# Nanobody variants against monooxygenase YdhR

The target is monooxygenase YdhR from Pseudomonadota: MTFALLQVDFPFSGPWGQGLEGISHDLAADIASEPGLRWKIWTECQDQRVAGGLYLFESHAFAEKYLLKHSKRLADFGVQDLRAIIFDVNDALTAMTRGPI

The starting nanobody, numbered sequentially along its chain: QVQLQESGGGLVQAGGSLRLSCTTSGRTSSIRVMSWFRQAPGEEREFVGAIFKRSDAMDYADSVKGRFTISRDNAKNTFYLQMNSLKTEDTAVYYCAAARGYTWRKPSDADYWGQGTQVTVSS

Backbone model:
Amino acid sequence: MTFALLQVDFPFSGPWGQGLEGISHDLAADIASEPGLRWKIWTECQDQRVAGGLYLFESHAFAEKYLLKHSKRLADFGVQDLRAIIFDVNDALTAMTRGPI
Amino acid sequence: QVQLQESGGGLVQAGGSLRLSCTTSGRTSSIRVMSWFRQAPGEEREFVGAIFKRSDAMDYADSVKGRFTISRDNAKNTFYLQMNSLKTEDTAVYYCAAARGYTWRKPSDADYWGQGTQVTVSS
Repeated sequence: MTFALLQVDFPFSGPWGQGLEGISHDLAADIASEPGLRWKIWTECQDQRVAGGLYLFESHAFAEKYLLKHSKRLADFGVQDLRAIIFDVNDALTAMTRGPI
Repeated sequence: QVQLQESGGGLVQAGGSLRLSCTTSGRTSSIRVMSWFRQAPGEEREFVGAIFKRSDAMDYADSVKGRFTISRDNAKNTFYLQMNSLKTEDTAVYYCAAARGYTWRKPSDADYWGQGTQVTVSS
């Protein structure tokens, strides 16, 4: 099994923390059922005005399919300048540092 | 160091069909998304559709959904735009494009461009 890590970030004006939780509950539930997704870490950096996520997918193909759907969804919310990279995962080094794979 | 070459353009009557080809060469391993754009006279280039290299996931502009289909033949290093039910509004120069990243809907997202092929749809 070749895991893929999707890294997404984008400019974001808020809300942050509990405010983000409040507007994102239904989205998080939908993401939790995404095919091939093992987990998502939601990321936010208020002082840099950047939000995003790190997603572990079971394959690059799952990550690509999700990215297409999510990019459209974020564009509908007004998100612009989304950046994304899909990484290979180094299984041995990740395991040595207790990464959740 | 990626070269793209379109072919298959021409004159076709409304309601007709046409298939465009885009042959790729060079160092293509970095390409993540292949796209078609078009440009009508006096207009900006507009997104037509894209195919993701690793999944074959596809995205289409609303104006062409259901009428246009992207496919590819990896053995020939070629991807295609099958255009059906053509309308006079589809008249444009069609460009294939390639992106090394996962942004694909704007002309500025493309890293490499073909020279374009003319499609003219007559009434």

All structures and binding outcomes here are computed predictions, with no experiment behind them.

## The rim of the interface

Is the nanobody predicted to bind better or worse after K53L, which replaces a CDR2 lysine that only grazes target E64?

Better, by prediction, so this variant becomes the template, the design on which further changes are made. Leucine also just brushes E64, while binder K106 gains a salt bridge to target D81. The contacts at position 53 do not explain the gain.

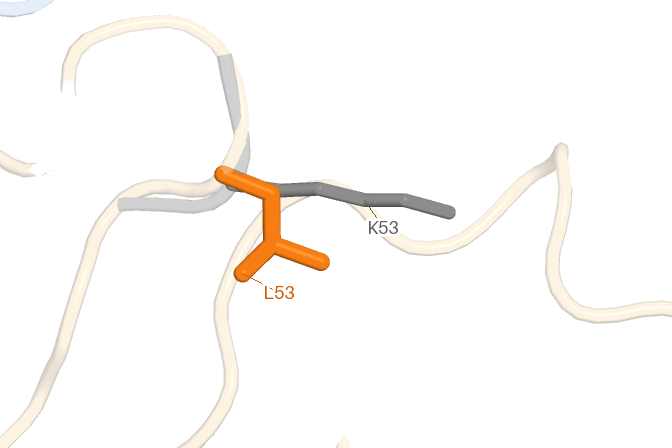
K53L is shown with the old side chain gray and the new one orange; target residues, blue in other close-ups, are too distant to draw. In every panel, a dashed line is a polar contact in that particular model; the text follows the consensus of the predictions, so the two can differ.

What happens to predicted binding when K106V removes the CDR3 lysine that pairs with target D81?

It likely stays put, and the template keeps K106. Valine makes no lasting contact, which suggests that the salt bridge contributes little.

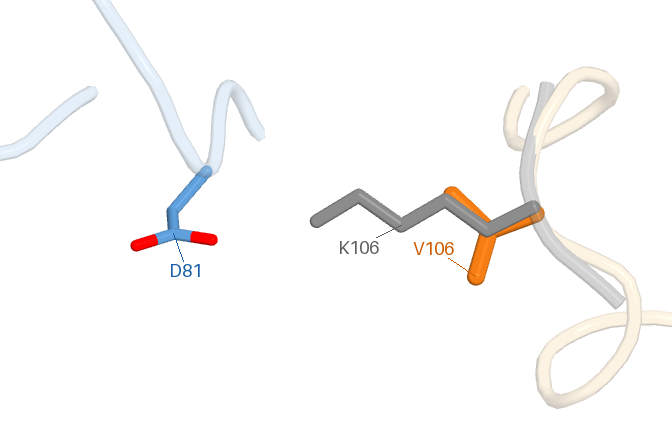
K106V is shown with target D81.

## CDR2 and the target helix

Is it true that F52Y with T103A would leave modelled binding unaffected? In CDR2, F52 rests against target E64 and L68, while T103 in CDR3 skims target L82.

No, predicted binding drops sharply, and the nanobody cannot be placed reliably on the target. Either the added hydroxyl or the trimmed threonine could be responsible.

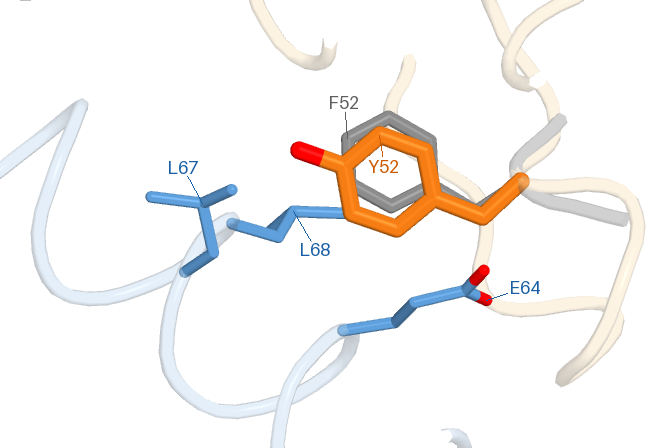
F52Y is shown with target E64, L67 and L68.

Is computed binding worse or better with R54K and R105Q? Binder R54 lies against target H60 and E64 and hydrogen-bonds to H60, and binder R105 hydrogen-bonds to target S71.

It is predicted to be better, and both changes enter the template. K54 keeps the packing and a backbone hydrogen bond to E64 but loses the bond to H60. Q105 has no stable partner, and binder K106 lets go of target D81. These losses do not explain the gain, though they suggest that those polar links are dispensable here.

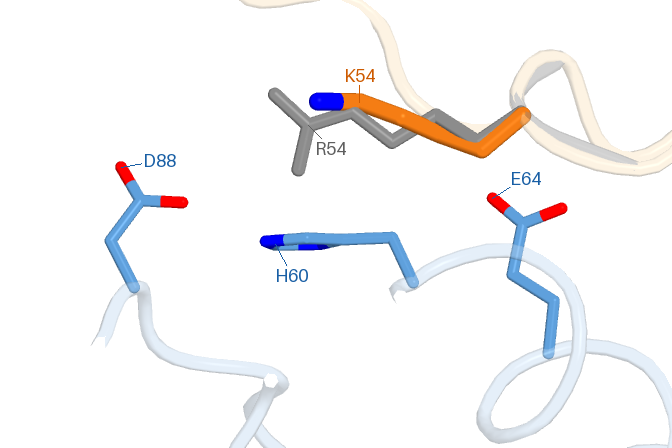
R54K is shown with target H60, E64 and D88.

Would the nanobody be expected to bind better or worse after F52Y alone, at the ring that meets target E64 and L68?

Far worse in the prediction, with no dependable binding arrangement. Tyrosine differs only by a hydroxyl, so this spot against the helix probably lacks either room or a hydrogen-bond partner for it.

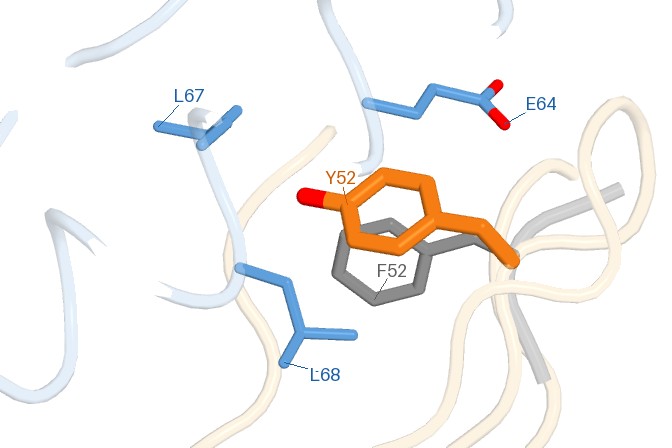
F52Y appears beside target E64, L67 and L68.

What happens to modelled binding with L53K, S55D and T103F? Binder L53 and T103 hardly reach the target, but S55 nestles against target A61, E64 and K65 and hydrogen-bonds to E64.

It likely falls steeply, and no convincing complex emerges. Aspartate would put a negative charge beside E64, a plausible cause, although the other changes may share the blame.

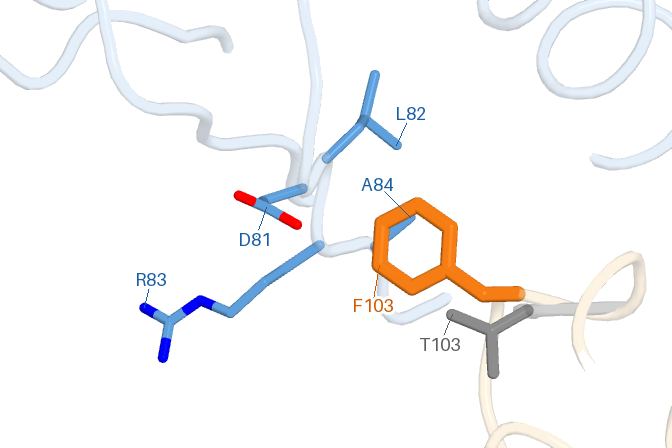
T103F, laid onto the template's pose, is shown with target D81, L82, R83 and A84.

Would F52Y with L53T leave predicted binding unaffected, given that binder F52 leans on target E64 and L68 and its neighbour only grazes E64?

No, binding is expected to drop heavily, and the nanobody's placement is uncertain. Threonine next door evidently does not rescue the tyrosine.

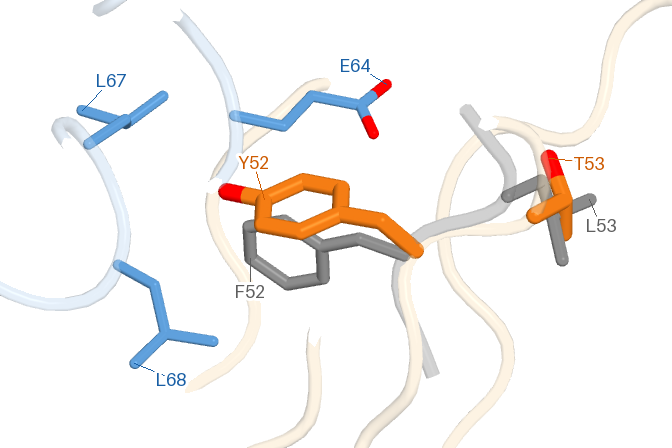
F52Y and L53T are shown with target E64, L67 and L68.

Is predicted binding worse or better with F52L, D59E and Q105R? Binder F52 touches target E64 and L68, binder D59 touches L68 and forms a salt bridge with target K72, and binder Q105 has no regular partner.

Better, as modelled, and all three changes join the template. L52 keeps the ring's partners, and E59 stays on L68 without the salt bridge. The restored R105 touches and hydrogen-bonds to target S71, and binder A57 settles against target K65. Position 52 apparently needs no aromatic ring, but this variant cannot assign credit to any one change.

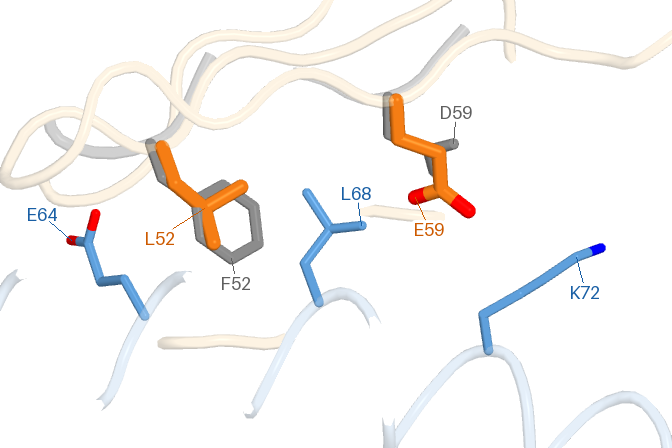
F52L and D59E are shown with target E64, L68 and K72.

## CDR3 and the neighbouring CDR2 surface

Is the nanobody predicted to bind better or worse after E59W and Y102E? Binder E59 rests on target L68, while Y102 in CDR3 hydrogen-bonds to target E64 and lies against it and target L67, A84 and I86.

Much worse, according to the prediction, which yields no trustworthy complex. Glutamate at 102 would bring a charge into a largely nonpolar patch beside acidic E64, and the tryptophan's bulk may also interfere.

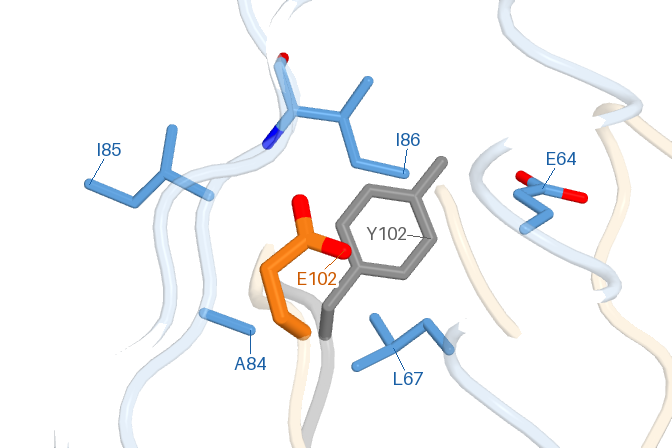
Y102E, laid onto the template's pose, is shown with target E64, L67, A84, I85 and I86.

What happens to computed binding with A57L, E59V and T103E? Binder A57 meets target K65, binder E59 meets target L68, and binder T103 just reaches target L82.

It likely goes down a long way, with no settled placement. Leucine may crowd the helix, valine may be too short, or glutamate may be unwelcome near L82; the variant cannot separate these possibilities.

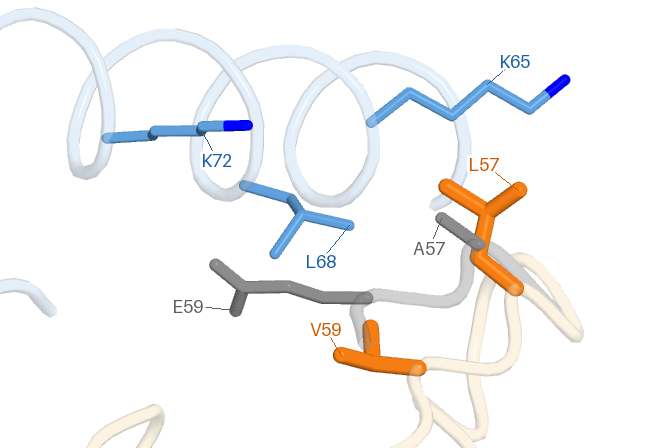
A57L and E59V are shown with target K65, L68 and K72.

Is it true that L52V with R105Y would leave predicted binding unaffected? Binder L52 sits against target E64 and L68, and binder R105 hydrogen-bonds to target S71.

No, computed binding drops sharply, and no reliable complex forms. The shorter, beta-branched valine may fail to reach the helix, while a rigid tyrosine may not reproduce arginine's bond. Neither is tested alone.

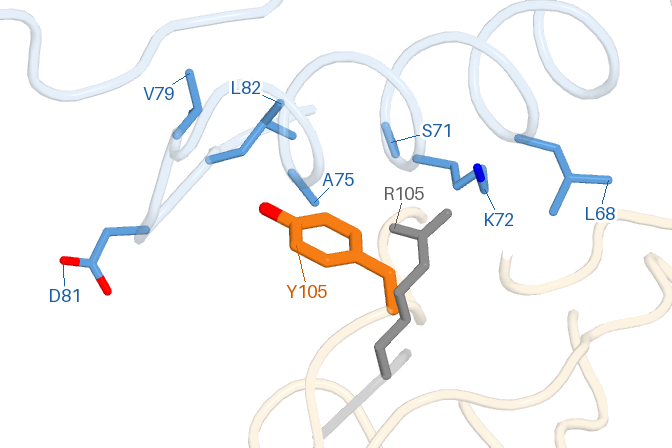
R105Y is shown with nearby target residues, including L68, S71, K72 and L82.

Is modelled binding worse or better with S55R and M58Y? Binder S55 is tucked against target A61, E64 and K65, bonding to E64, whereas binder M58 scarcely meets target L68.

It is predicted to be far worse, with the nanobody's position unresolved. Arginine could in principle pair with E64, but it is probably too large for the serine's niche. The tyrosine may contribute too.

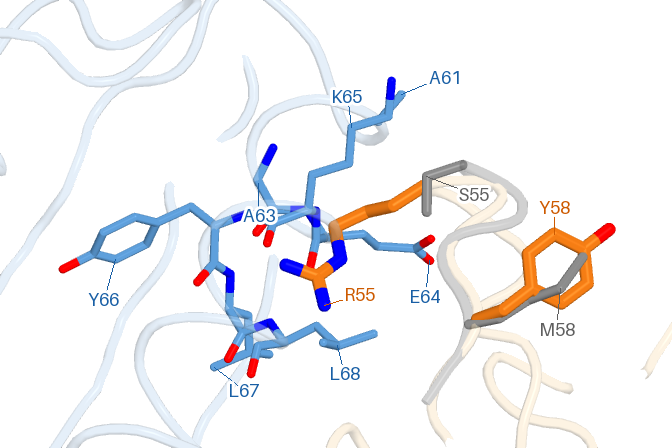
S55R and M58Y, laid onto the template's pose, are shown with target residues including A61, E64, K65 and L68.

Would the nanobody be expected to bind better or worse after T103F alone, where threonine only skims target L82?

Far worse, the prediction says, even though phenylalanine gains contact with target R83 and A84. Those contacts do not explain the loss; perhaps accommodating the ring strains CDR3.

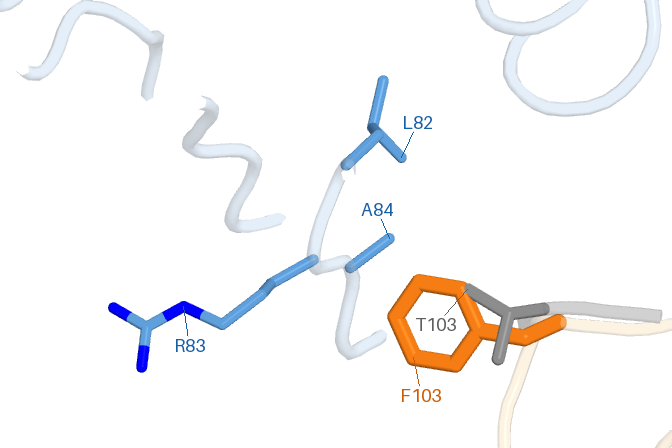
T103F is shown with target L82, R83 and A84.

## Position 59 and the rest of CDR2

What happens to predicted binding when E59W alone replaces the glutamate resting on target L68?

It likely falls a great deal. Tryptophan spreads over target L68, S71 and K72, but binder W104 loses its contact with L68 and binder R105 its hydrogen bond to S71. The large ring seems to gain its place at CDR3's expense.

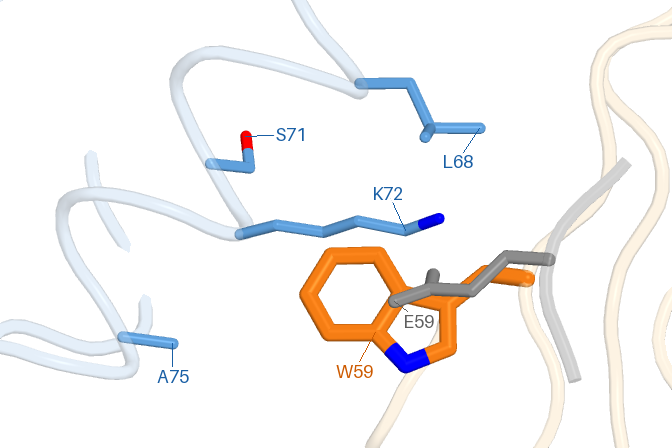
E59W is shown with target L68, S71, K72 and A75.

Would E59D, which shortens the side chain on target L68 but keeps its charge, leave computed binding unaffected?

No, predicted binding drops. Aspartate still touches L68 and regains packing and a salt bridge with target K72, yet binder L52 loses L68 and binder R105 loses its bond to target S71. The shorter acid may draw the nanobody into a poorer overall fit.

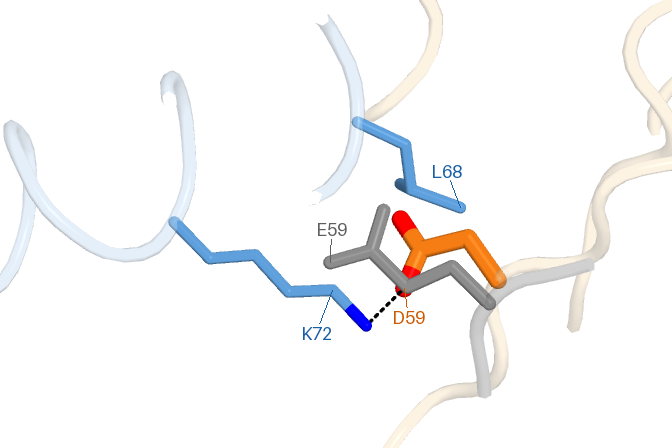
E59D is shown with target L68 and K72.

Is predicted binding worse or better with E59Y, at that same contact with target L68?

Much worse, as computed, and no clear binding arrangement remains. Together with the tryptophan result, this suggests that a bulky aromatic does not fit here.

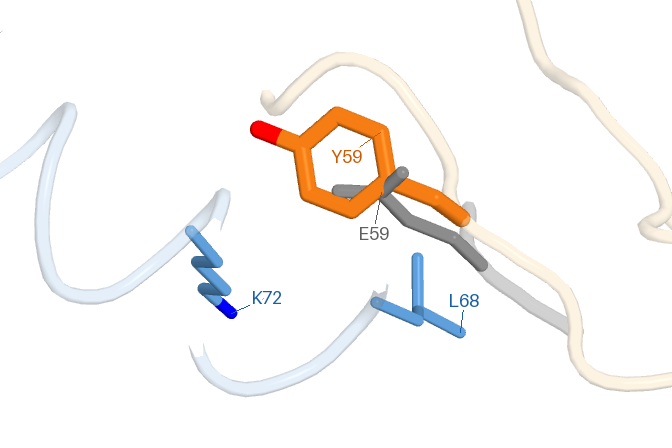
E59Y is shown with target L68 and K72.

Is the nanobody expected to bind better or worse after L53K and S55K? Binder L53 brushes target E64, while binder S55 hydrogen-bonds to it and touches target A61 and K65.

Far worse, by prediction, with no credible placement. L53K undoes an earlier gain, and lysine at 55 would add bulk and positive charge near K65. Every variant that replaces S55 fares badly, though each carries other changes as well.

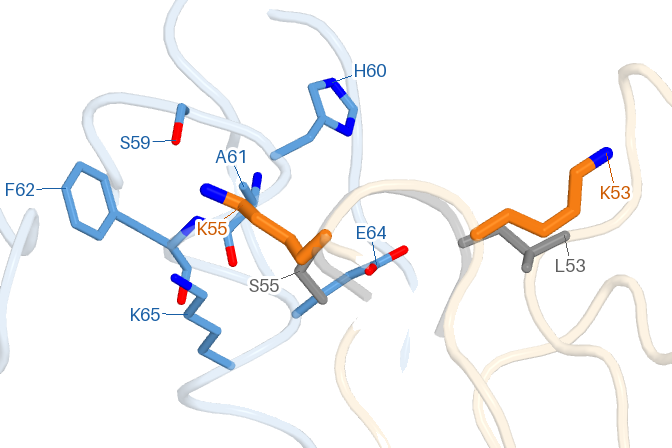
S55K and L53K, laid onto the template's pose, are shown with target residues including H60, A61, E64 and K65.

What happens to modelled binding with S29D, K54M and E59D? S29 in CDR1 has no lasting target contact, binder K54 lies along target H60 and E64, and binder E59 rests on target L68.

It likely goes down. D29 stays uninvolved, and M54 keeps lysine's packing and backbone bond. D59 pairs with target K72, while binder L52 loses L68, binder A57 loses target K65, and binder R105 loses its bond to target S71. The resemblance to E59D alone suggests that this change accounts for much of the decline.

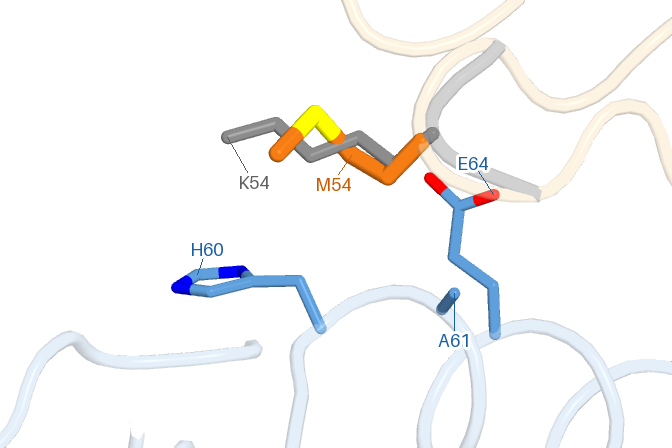
K54M is shown with target H60, A61 and E64.

## The whole interface

The best design is the template carrying F52L, K53L, R54K and D59E, predicted to bind far better than the start: QVQLQESGGGLVQAGGSLRLSCTTSGRTSSIRVMSWFRQAPGEEREFVGAILLKSDAMEYADSVKGRFTISRDNAKNTFYLQMNSLKTEDTAVYYCAAARGYTWRKPSDADYWGQGTQVTVSS

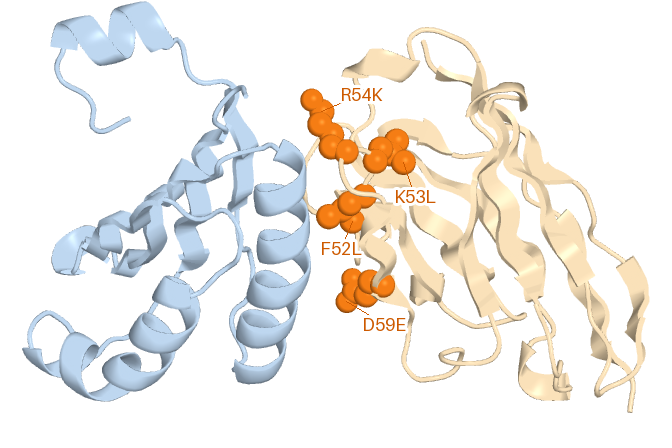
The final complex is shown with the target pale blue, the binder pale orange, and side chains that differ from the start as orange spheres.

What does YdhR want from a binder?

The predictions favor a close fit along the target helix from H60 to K72. In CDR2, that means leucine at 52 against target E64 and L68, lysine at 54 with a backbone bond to E64, a small hydrogen-bonding serine at 55, and alanine at 57 against target K65. Leucine is preferred to lysine at 53, and glutamate to aspartate at 59. In CDR3, Y102 bonds to target E64 and covers a nonpolar patch, W104 lies on target L67 and L68, and R105 reaches target S71.

The predictions disfavor tyrosine at binder position 52, bulky aromatics at 59 and phenylalanine at 103. Less certainly, since the evidence comes from combined changes, they warn against large or charged residues at 55 and an acid at 102. They give no reward for salt bridges to target D81 or K72 as such, and favor keeping both loops seated on the helix over adding contacts at any one position.